# Designing an antibody Fv against dodecin

The target is bacterial dodecin: MSVLKVVEIMGNSKESFEDAVNNIVKETSKTVRNIKSVYVKDMQVCVKNNQISEYRVNAKVTFGIDGE

The starting binder is an antibody Fv: VH: QVQLPESGPRLVKPSETLSLTCSVSGESVSDSAYYWTWIRQHPGKGLEWIGNINHSGRTNYSPSLKTRLTISIDTSKNQFYLRLNSATAADTAVYYCARIFLFGWSDEDRRGRMDVWGQGTTVTVSS VL: DIVMTQSPLSLPVTPGEPASISCRSSQSIANEEGAEYLDWYLQKPGQSPQLLIYLELFRASGVPDRFSGSGSGTYFTLKISRVEAEDVGVYYCMQNFQLPYTFGQGTKVEIK

A model of the two together, with the target as the first chain:
């Protein structure tokens, strides 16, 4: 039985919101192994010259802590 | 390749204003994901957070410096600034600018990590 | 202000062996969801500080996996599983839970 922690982390991508979420998982998985869910809290895009330049996701990552 | 070189006078006389510029390259100071931060390190001692500013000009100041401190930002020049009035010898330090990458961008979550630092500039306050 | 207290302040190490640094906060730096707002920074000789660990647990980009963070509540630990010569420098913990952000006094790690 794991203790769960939730952290708020921002991710980004030049490609898509889906890729931004994937990047959150990739970066956090380098450190933690028990990622259970990613709750997308907010989405935004950056705009430059009236074109989307970046996709951003503000997310809550839930992961397990197994006594280290 | 984000870089944050600090610049300004390296010698400041007591009672004068310490003024520094952080010139940001490789990233826009207009970006809402970031706060722009001043940190200092006194000779032979640890690190002290001075204050920060975001793209809209919202500031947070260390309580110990608040009465003498102004941090400002110029988005057209991609720079942010430190002014510390009434300098004393106690203000002698290496001054760093740093980028805070926010954990989340809501108004309630101004927490973040200093993921990019400038090289630091030494400012000496003496006669 | 939240006071951050590091131990030890000086840590001589032998390459290839583990090292451990502790950091204690004067009050909890956790939010209601269990996130702990504790970063670790390394200042190598002659350099600016660099981020190692954020939110207690997560390695910053480019940081080797021999570095790990742990802890809870008011007591936190940075571990280096196998010290290398390039790991020398001063290690700082910092809380970013509430303003003003505050650093520990630093732990100087050096080869003995």
């Amino acid at each position: 039985m794991s203790v769960l922690k939730v952290v708020e982390i921002m991710g980004n991508s030049k490609e898509s919101f889906e890729d931004a979420v994937n990047n959150i998982v990739k970066e956090t998985s380098k450190t933690v192994r028990n990622i259970k869910s990613v709750y997308v809290k907010d989405m935004q895009v950056c705009v430059k010259n009236n074109q989307i330049s970046e996709y951003r996701v503000n997310a809550k990552v839930t992961f397990g802590i197994d006594g280290e | 390749q984000v870089q944050l070189p600090e610049s300004g006078p390296r010698l400041v006389k007591p009672s004068e204003t310490l003024s520094l510029t952080c010139s940001v390259s490789g990233e826009s100071v207009s970006d809402s994901a970031y706060y722009w931060t001043w940190i200092r390190q006194h000779p032979g001692k640890g690190l002290e957070w001075i204050g920060n500013i975001n793209h809209s000009g919202r500031t947070n100041y260390s309580p110990s410096l608040k009465t003498r401190l102004t941090i400002s930002i110029d988005t057209s020049k991609n720079q942010f600034y430190l002014r510390l009035n009434s300098a004393t010898a106690a203000d002698t330090a290496v001054y760093y600018c740093a980028r805070i990458f926010l954990f989340g961008w809501s108004d309630e979550d101004r927490r973040g990590r200093m993921d990019v630092w400038g090289q630091g500039t030494t400012v000496t306050v003496s006669s | 202000d939240i006071v951050m207290t590091q131990s030890p302040l000086s840590l001589p190490v032998t390459p290839g062996e583990p090292a451990s640094i502790s950091c204690r906060s004067s009050q909890s730096i956790a939010n209601e969801e269990g996130a702990e707002y504790l970063d670790w920074y390394l200042q190598k000789p002659g350099q600016s500080p660099q981020l190692l660990i954020y939110l207690e647990l997560f390695r910053a980009s480019g940081v080797p996996d021999r570095f790990s963070g742990s802890g809870s509540g008011t007591y936190f630990t940075l571990k280096i599983s196998r010290v290398e010569a390039e790991d020398v420098g001063v290690y700082y913990c910092m809380q970013n839970f509430q303003l003003p952000y505050t650093f520990g006094q630093g732990t100087k790690v050096e080869i003995k």

The site spans several dodecin strands and a helix bearing Thr28, Lys30 and Thr31. VH covers the strand surface around Met10, Arg56 and Asn58, while VL meets Lys5, Val7, Lys60, Phe63 and the helix.

Binder residues are marked VH or VL, and unmarked residues belong to dodecin. Numbering is sequential along each chain. All structures, and all verdicts on whether a mutation helps or harms binding, are computed rather than measured. Each trial starts from the baseline, the best design so far.

1. VH A33V and Y34W are combined with VL F58H. VH Ala33 rests on Met10, VH Tyr34 grazes Arg56, and VL Phe58 lies against Val7, Thr28, Thr31, Val32 and Phe63. The variant ranks far lower and cannot be placed reliably on dodecin. Polar histidine may suit that largely nonpolar patch poorly, although the VH mutations could also be responsible.

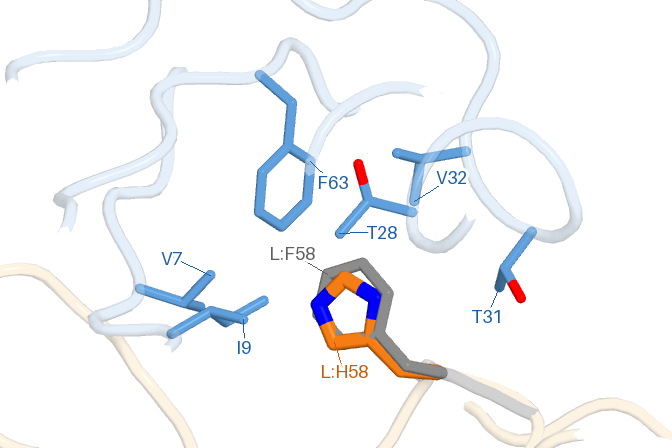
VL F58H is overlaid on the baseline pose near Val7, Thr31 and Phe63, with the old side chain gray, the new one orange and target residues blue. The close-ups each come from a single predicted structure, whose polar contacts are dashed; some don't hold up in repeat predictions, and the text doesn't count them.

2. VH G104W and S106N alter CDR-H3, where VH Gly104 lightly contacts Glu8, Met10 and Asn58, and VH Ser106 just reaches Lys41. The pair is predicted to impair binding. The tryptophan spreads over Glu8, Lys41, Asn58 and Lys60, the asparagine brushes Asp42 and Asn58, and VL Glu33 ends up near the like-charged Glu8. Covering charged groups with a large ring may cost more than the added contact returns.

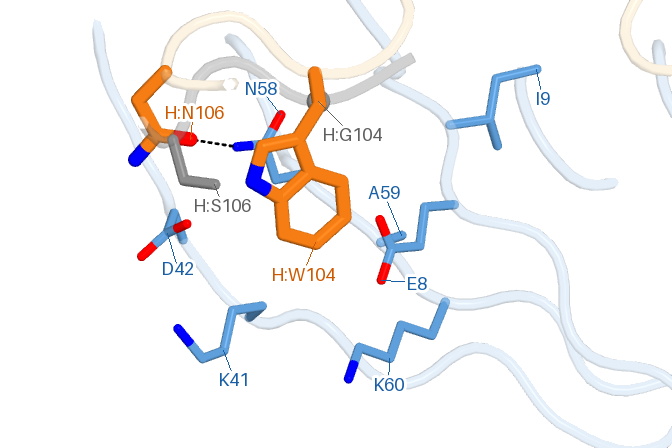
VH G104W and S106N are shown with Glu8, Lys41, Asp42, Asn58 and Lys60.

3. VH D31E lengthens an acid that forms a salt bridge with Arg56 and sits near Glu54, while VL F58W enlarges the ring facing Val7, Phe63 and the helix. Predicted binding falls sharply, and no dependable pose emerges. Tryptophan may crowd its patch, but its effect cannot be separated from the glutamate's.

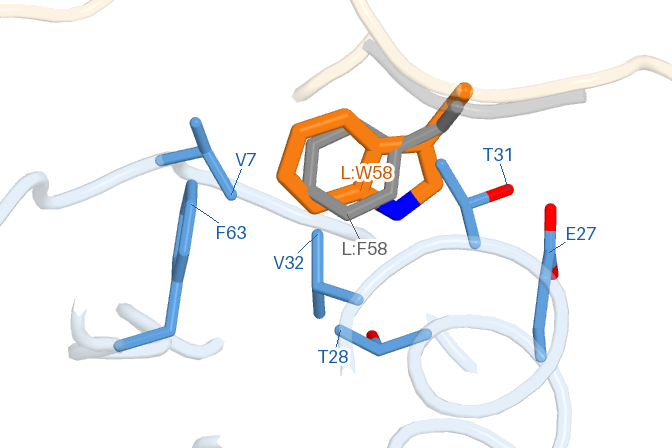
VL F58W appears among Val7, Thr28, Thr31, Val32 and Phe63.

4. VH D31S removes that same acid, and VL R59H replaces an arginine that hydrogen-bonds to the Lys30 backbone and, through its own backbone, to Thr31. This design ranks lower. Serine still hydrogen-bonds to Arg56, and histidine keeps only the Thr31 bond. Losing the salt bridge, the Lys30 bond or both is a plausible cause.

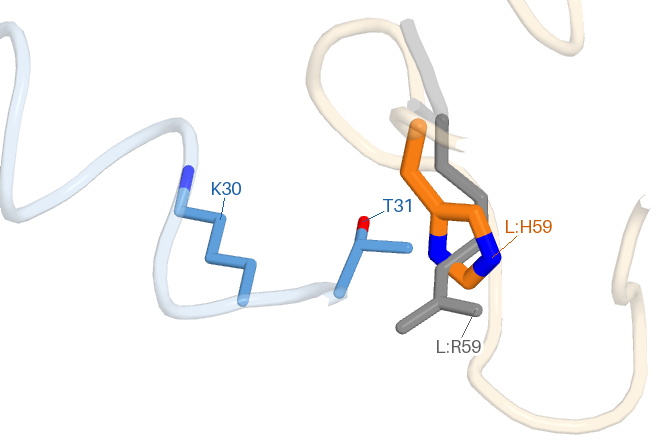
VL R59H is drawn beside Lys30 and Thr31.

5. VL G34S, L57I and F58W change a glycine skimming Lys5, a leucine against Phe63 and the phenylalanine beside the helix. Together they are predicted to impair binding severely, leaving the pose uncertain. A second steep drop with VL Trp58 adds to the suspicion of crowding without proving it.

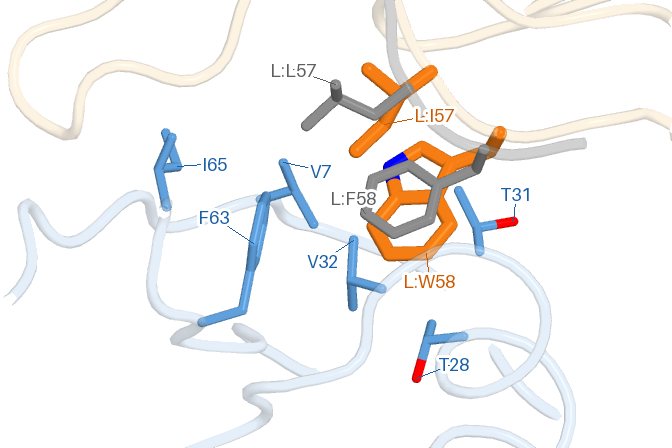
VL F58W and L57I are shown near Val7, Thr31, Phe63 and Ile65.

6. VL A35L enlarges an alanine resting on Val7, and VL R59H again replaces the arginine bonded to Lys30 and Thr31. The result ranks far below the baseline, with no trustworthy pose. Leucine may be hard to accommodate here, but there are no contacts to explain the size of the drop.

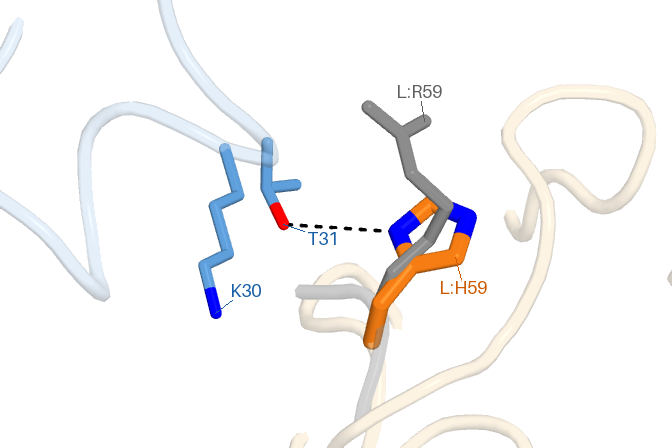
VL R59H appears with the helix residues Lys30 and Thr31.

7. VH F103Y and G104H accompany VL L55K. VH Phe103 shares a backbone hydrogen bond with Met10, VH Gly104 grazes Glu8, Met10 and Asn58, and VL Leu55 leans on Val7. Modelled binding is greatly impaired, and the binder's position is unresolved. A charge beside nonpolar Val7, or another ring at VH 104, could be responsible.

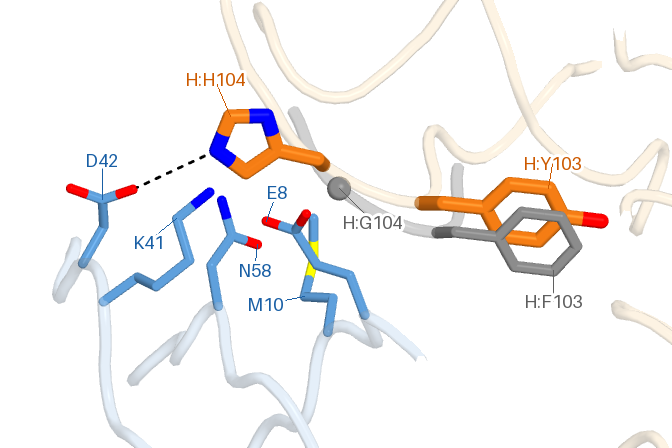
VH G104H and F103Y are drawn with Glu8, Met10 and Asn58.

8. VH A33I enlarges the alanine on Met10, while VL R59W replaces the arginine bonded to the helix. The pair is predicted to improve binding, and both mutations enter the baseline. Isoleucine reaches Arg56 as well as Met10, and tryptophan trades the hydrogen bonds for packing against Lys30 and Thr31. Added nonpolar contact probably helps, though either site could supply the gain.

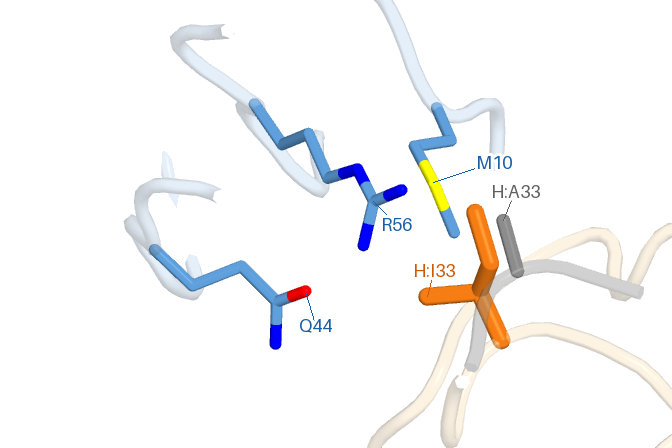
VH A33I is shown with Met10, Gln44 and Arg56.

9. VH F101V and W105F shrink two aromatic residues. VH Phe101 touches Met10, and VH Trp105 lies across Met10, Asp42, Met43, Gln44, Arg56, Val57 and Asn58. The variant ranks higher, so both are carried forward. VH Phe105 keeps all of the tryptophan's partners, whereas VH Val101 makes no lasting contact and VH Ser106 loses a hydrogen bond to Lys41. The smaller ring may fit more comfortably, but the contacts alone do not explain the gain.

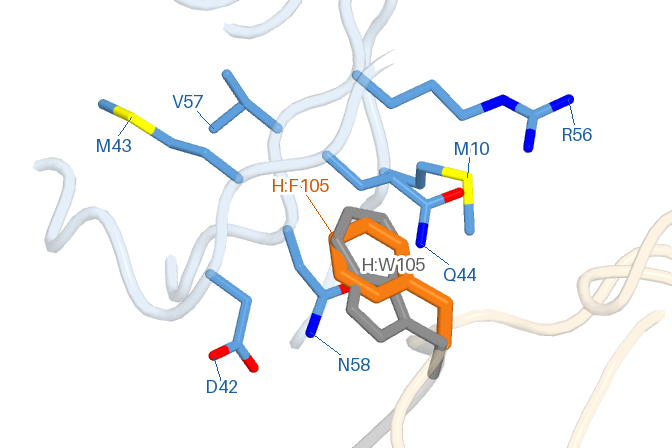
VH W105F appears against Met10, Asp42, Gln44, Arg56 and Asn58.

10. VH G104T joins VL F58L and the reversion VL W59R. VH Gly104 only skims the strands, VL Phe58 now contacts Val7, Ile9, Thr28, Val32 and Phe63, and VL Trp59 rests on Lys30 and Thr31. Predicted binding improves, making this the baseline. Threonine packs against Glu8, Ile9 and Asn58, leucine settles on Thr31, and arginine recovers its helix hydrogen bonds. The VL Gly34 backbone gains a bond to Lys5, while VL Glu33 loses its backbone bond to Val6, lies against Lys60 and nears Glu8. Modest filling at VH 104 and the added bonds may outweigh the lost aromatic packing.

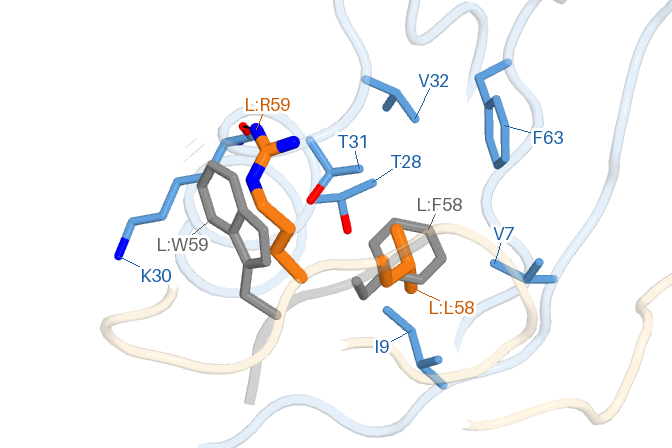
VL F58L and W59R are drawn with Val7, Lys30, Thr31 and Phe63.

11. VH T104A and F105L come with VL L58I, replacing the threonine on Glu8, Ile9 and Asn58, the ring spanning the strands, and the leucine on Thr31. This combination ranks far lower. Alanine retains only Glu8, VH Leu105 loses Asp42, Met43 and Val57, and isoleucine merely brushes Val7, Ile9 and Thr31. Hydrogen bonds from VH Ser106 to Asn58 and VL Gly34 to Lys5 also disappear. Thinner packing at all three positions is a likely cause.

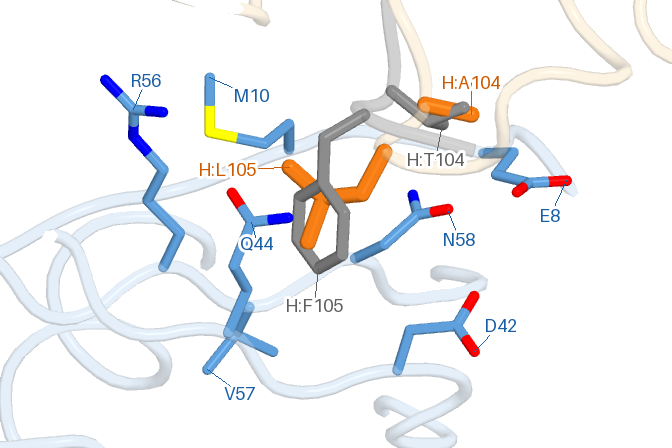
VH F105L and T104A are shown with Glu8, Met10, Gln44 and Asn58.

12. VL A35L and R59Y revisit the alanine on Val7 and the arginine bonded to the helix. They are predicted to impair binding. Leucine stays on Val7, and tyrosine lies against Lys30 and Thr31, keeping only the Thr31 bond. Neighbouring contacts rearrange, and VL Gly34 loses its bond to Lys5. Since a design with VL Trp59 ranked higher without the Lys30 bond, disturbance of CDR-L1 may matter more here.

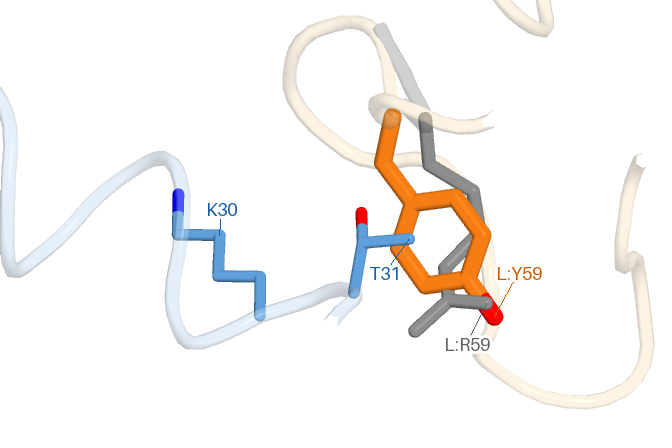
VL R59Y appears next to Lys30 and Thr31.

13. VH I33E puts an acid where isoleucine contacts Met10 and Arg56, and VL L57A trims a leucine lying on Lys5 and Phe63. The design ranks below the baseline. Glutamate sits near Glu54 without forming a salt bridge to Arg56, and alanine scarcely reaches Thr31 and Phe63. Repulsion and lost packing probably outweigh new VL contacts with Val7, Glu8 and Ile9.

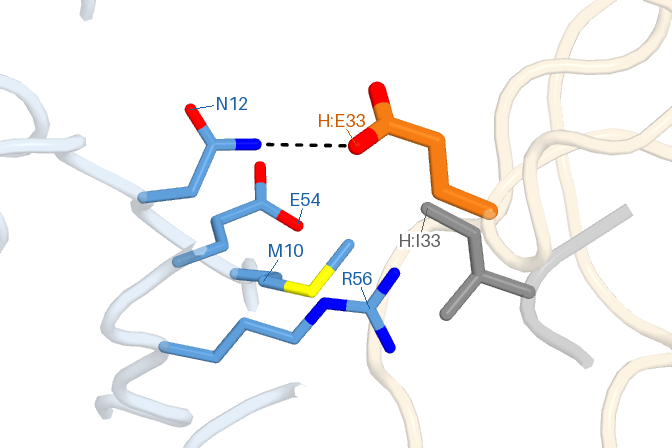
VH I33E is drawn with Met10, Asn12, Glu54 and Arg56.

14. VH F103N, T104G and F105I rewrite the stretch that bonds to the Met10 backbone and covers the strands around Ile9 and Asn58. A large loss of binding is predicted. Asparagine loses the backbone bond, glycine makes only glancing contacts, and isoleucine gives up Met10, Arg56 and Val57. The loop probably sits less snugly, suggesting that even backbone bonds can depend on the surrounding side chains.

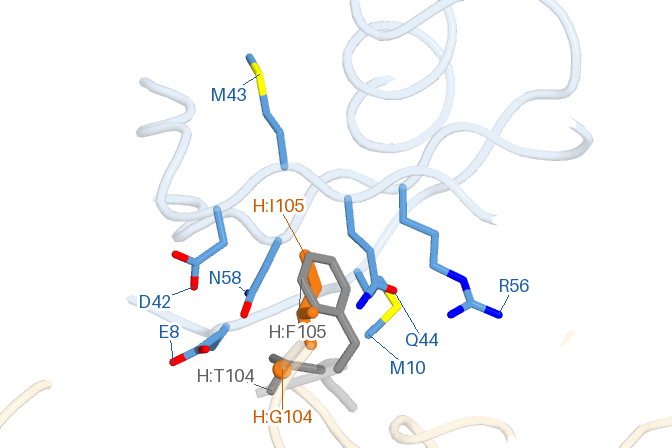
VH F105I and T104G are shown with Glu8, Met10, Met43 and Asn58.

15. VH F105M replaces the ring spanning the strands, and VL G34T replaces the glycine whose backbone bonds to Lys5. The variant ranks lower. Methionine keeps every partner except Met10, threonine grazes Val6 and Glu8, and VH Ser106 loses its Asn58 bond. Other VL residues gain backbone bonds to Lys5 and Val6, so weaker CDR-H3 anchoring is a plausible cause, though neither mutation is isolated.

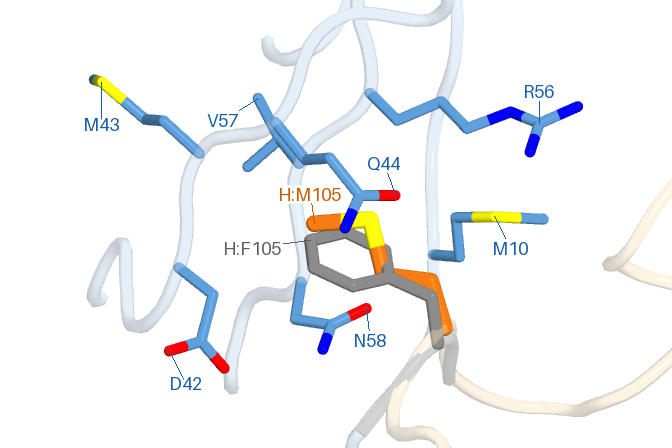
VH F105M appears among Met10, Asp42, Gln44, Arg56 and Asn58.

The best design comes from trial 10 and ranks far higher than the start, with a confidently predicted interface. It carries VH A33I, F101V, G104T and W105F, plus VL F58L.

Its sequence is: VH: QVQLPESGPRLVKPSETLSLTCSVSGESVSDSIYYWTWIRQHPGKGLEWIGNINHSGRTNYSPSLKTRLTISIDTSKNQFYLRLNSATAADTAVYYCARIVLFTFSDEDRRGRMDVWGQGTTVTVSS VL: DIVMTQSPLSLPVTPGEPASISCRSSQSIANEEGAEYLDWYLQKPGQSPQLLIYLELLRASGVPDRFSGSGSGTYFTLKISRVEAEDVGVYYCMQNFQLPYTFGQGTKVEIK

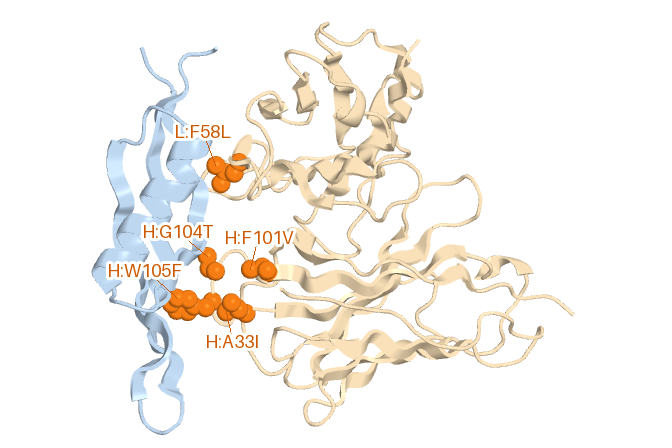
The final complex shows dodecin in pale blue and the binder in pale orange, with side chains that differ from the start as orange spheres.

Because mutations always come in groups, preferences at single positions remain inferences. On the strands, the predictions favor phenylalanine at VH 105, compact threonine at VH 104 and nonpolar isoleucine at VH 33. These work alongside the VH Phe103 backbone bond to Met10 and the VH Asp31 salt bridge to Arg56.

At the helix they favor VL Leu58 with hydrogen-bonding VL Arg59, although tryptophan also appears workable at VL 59. Nearby, they favor keeping VL Leu57 on Phe63, small residues at VL 34 and 35, and the acids that pair with lysines: VL Glu33 with Lys60, and VL Glu36 and Glu56 with Lys5. They argue against nonaromatic residues at VH 105, rings at VH 104, an acid at VH 33, and histidine or tryptophan at VL 58.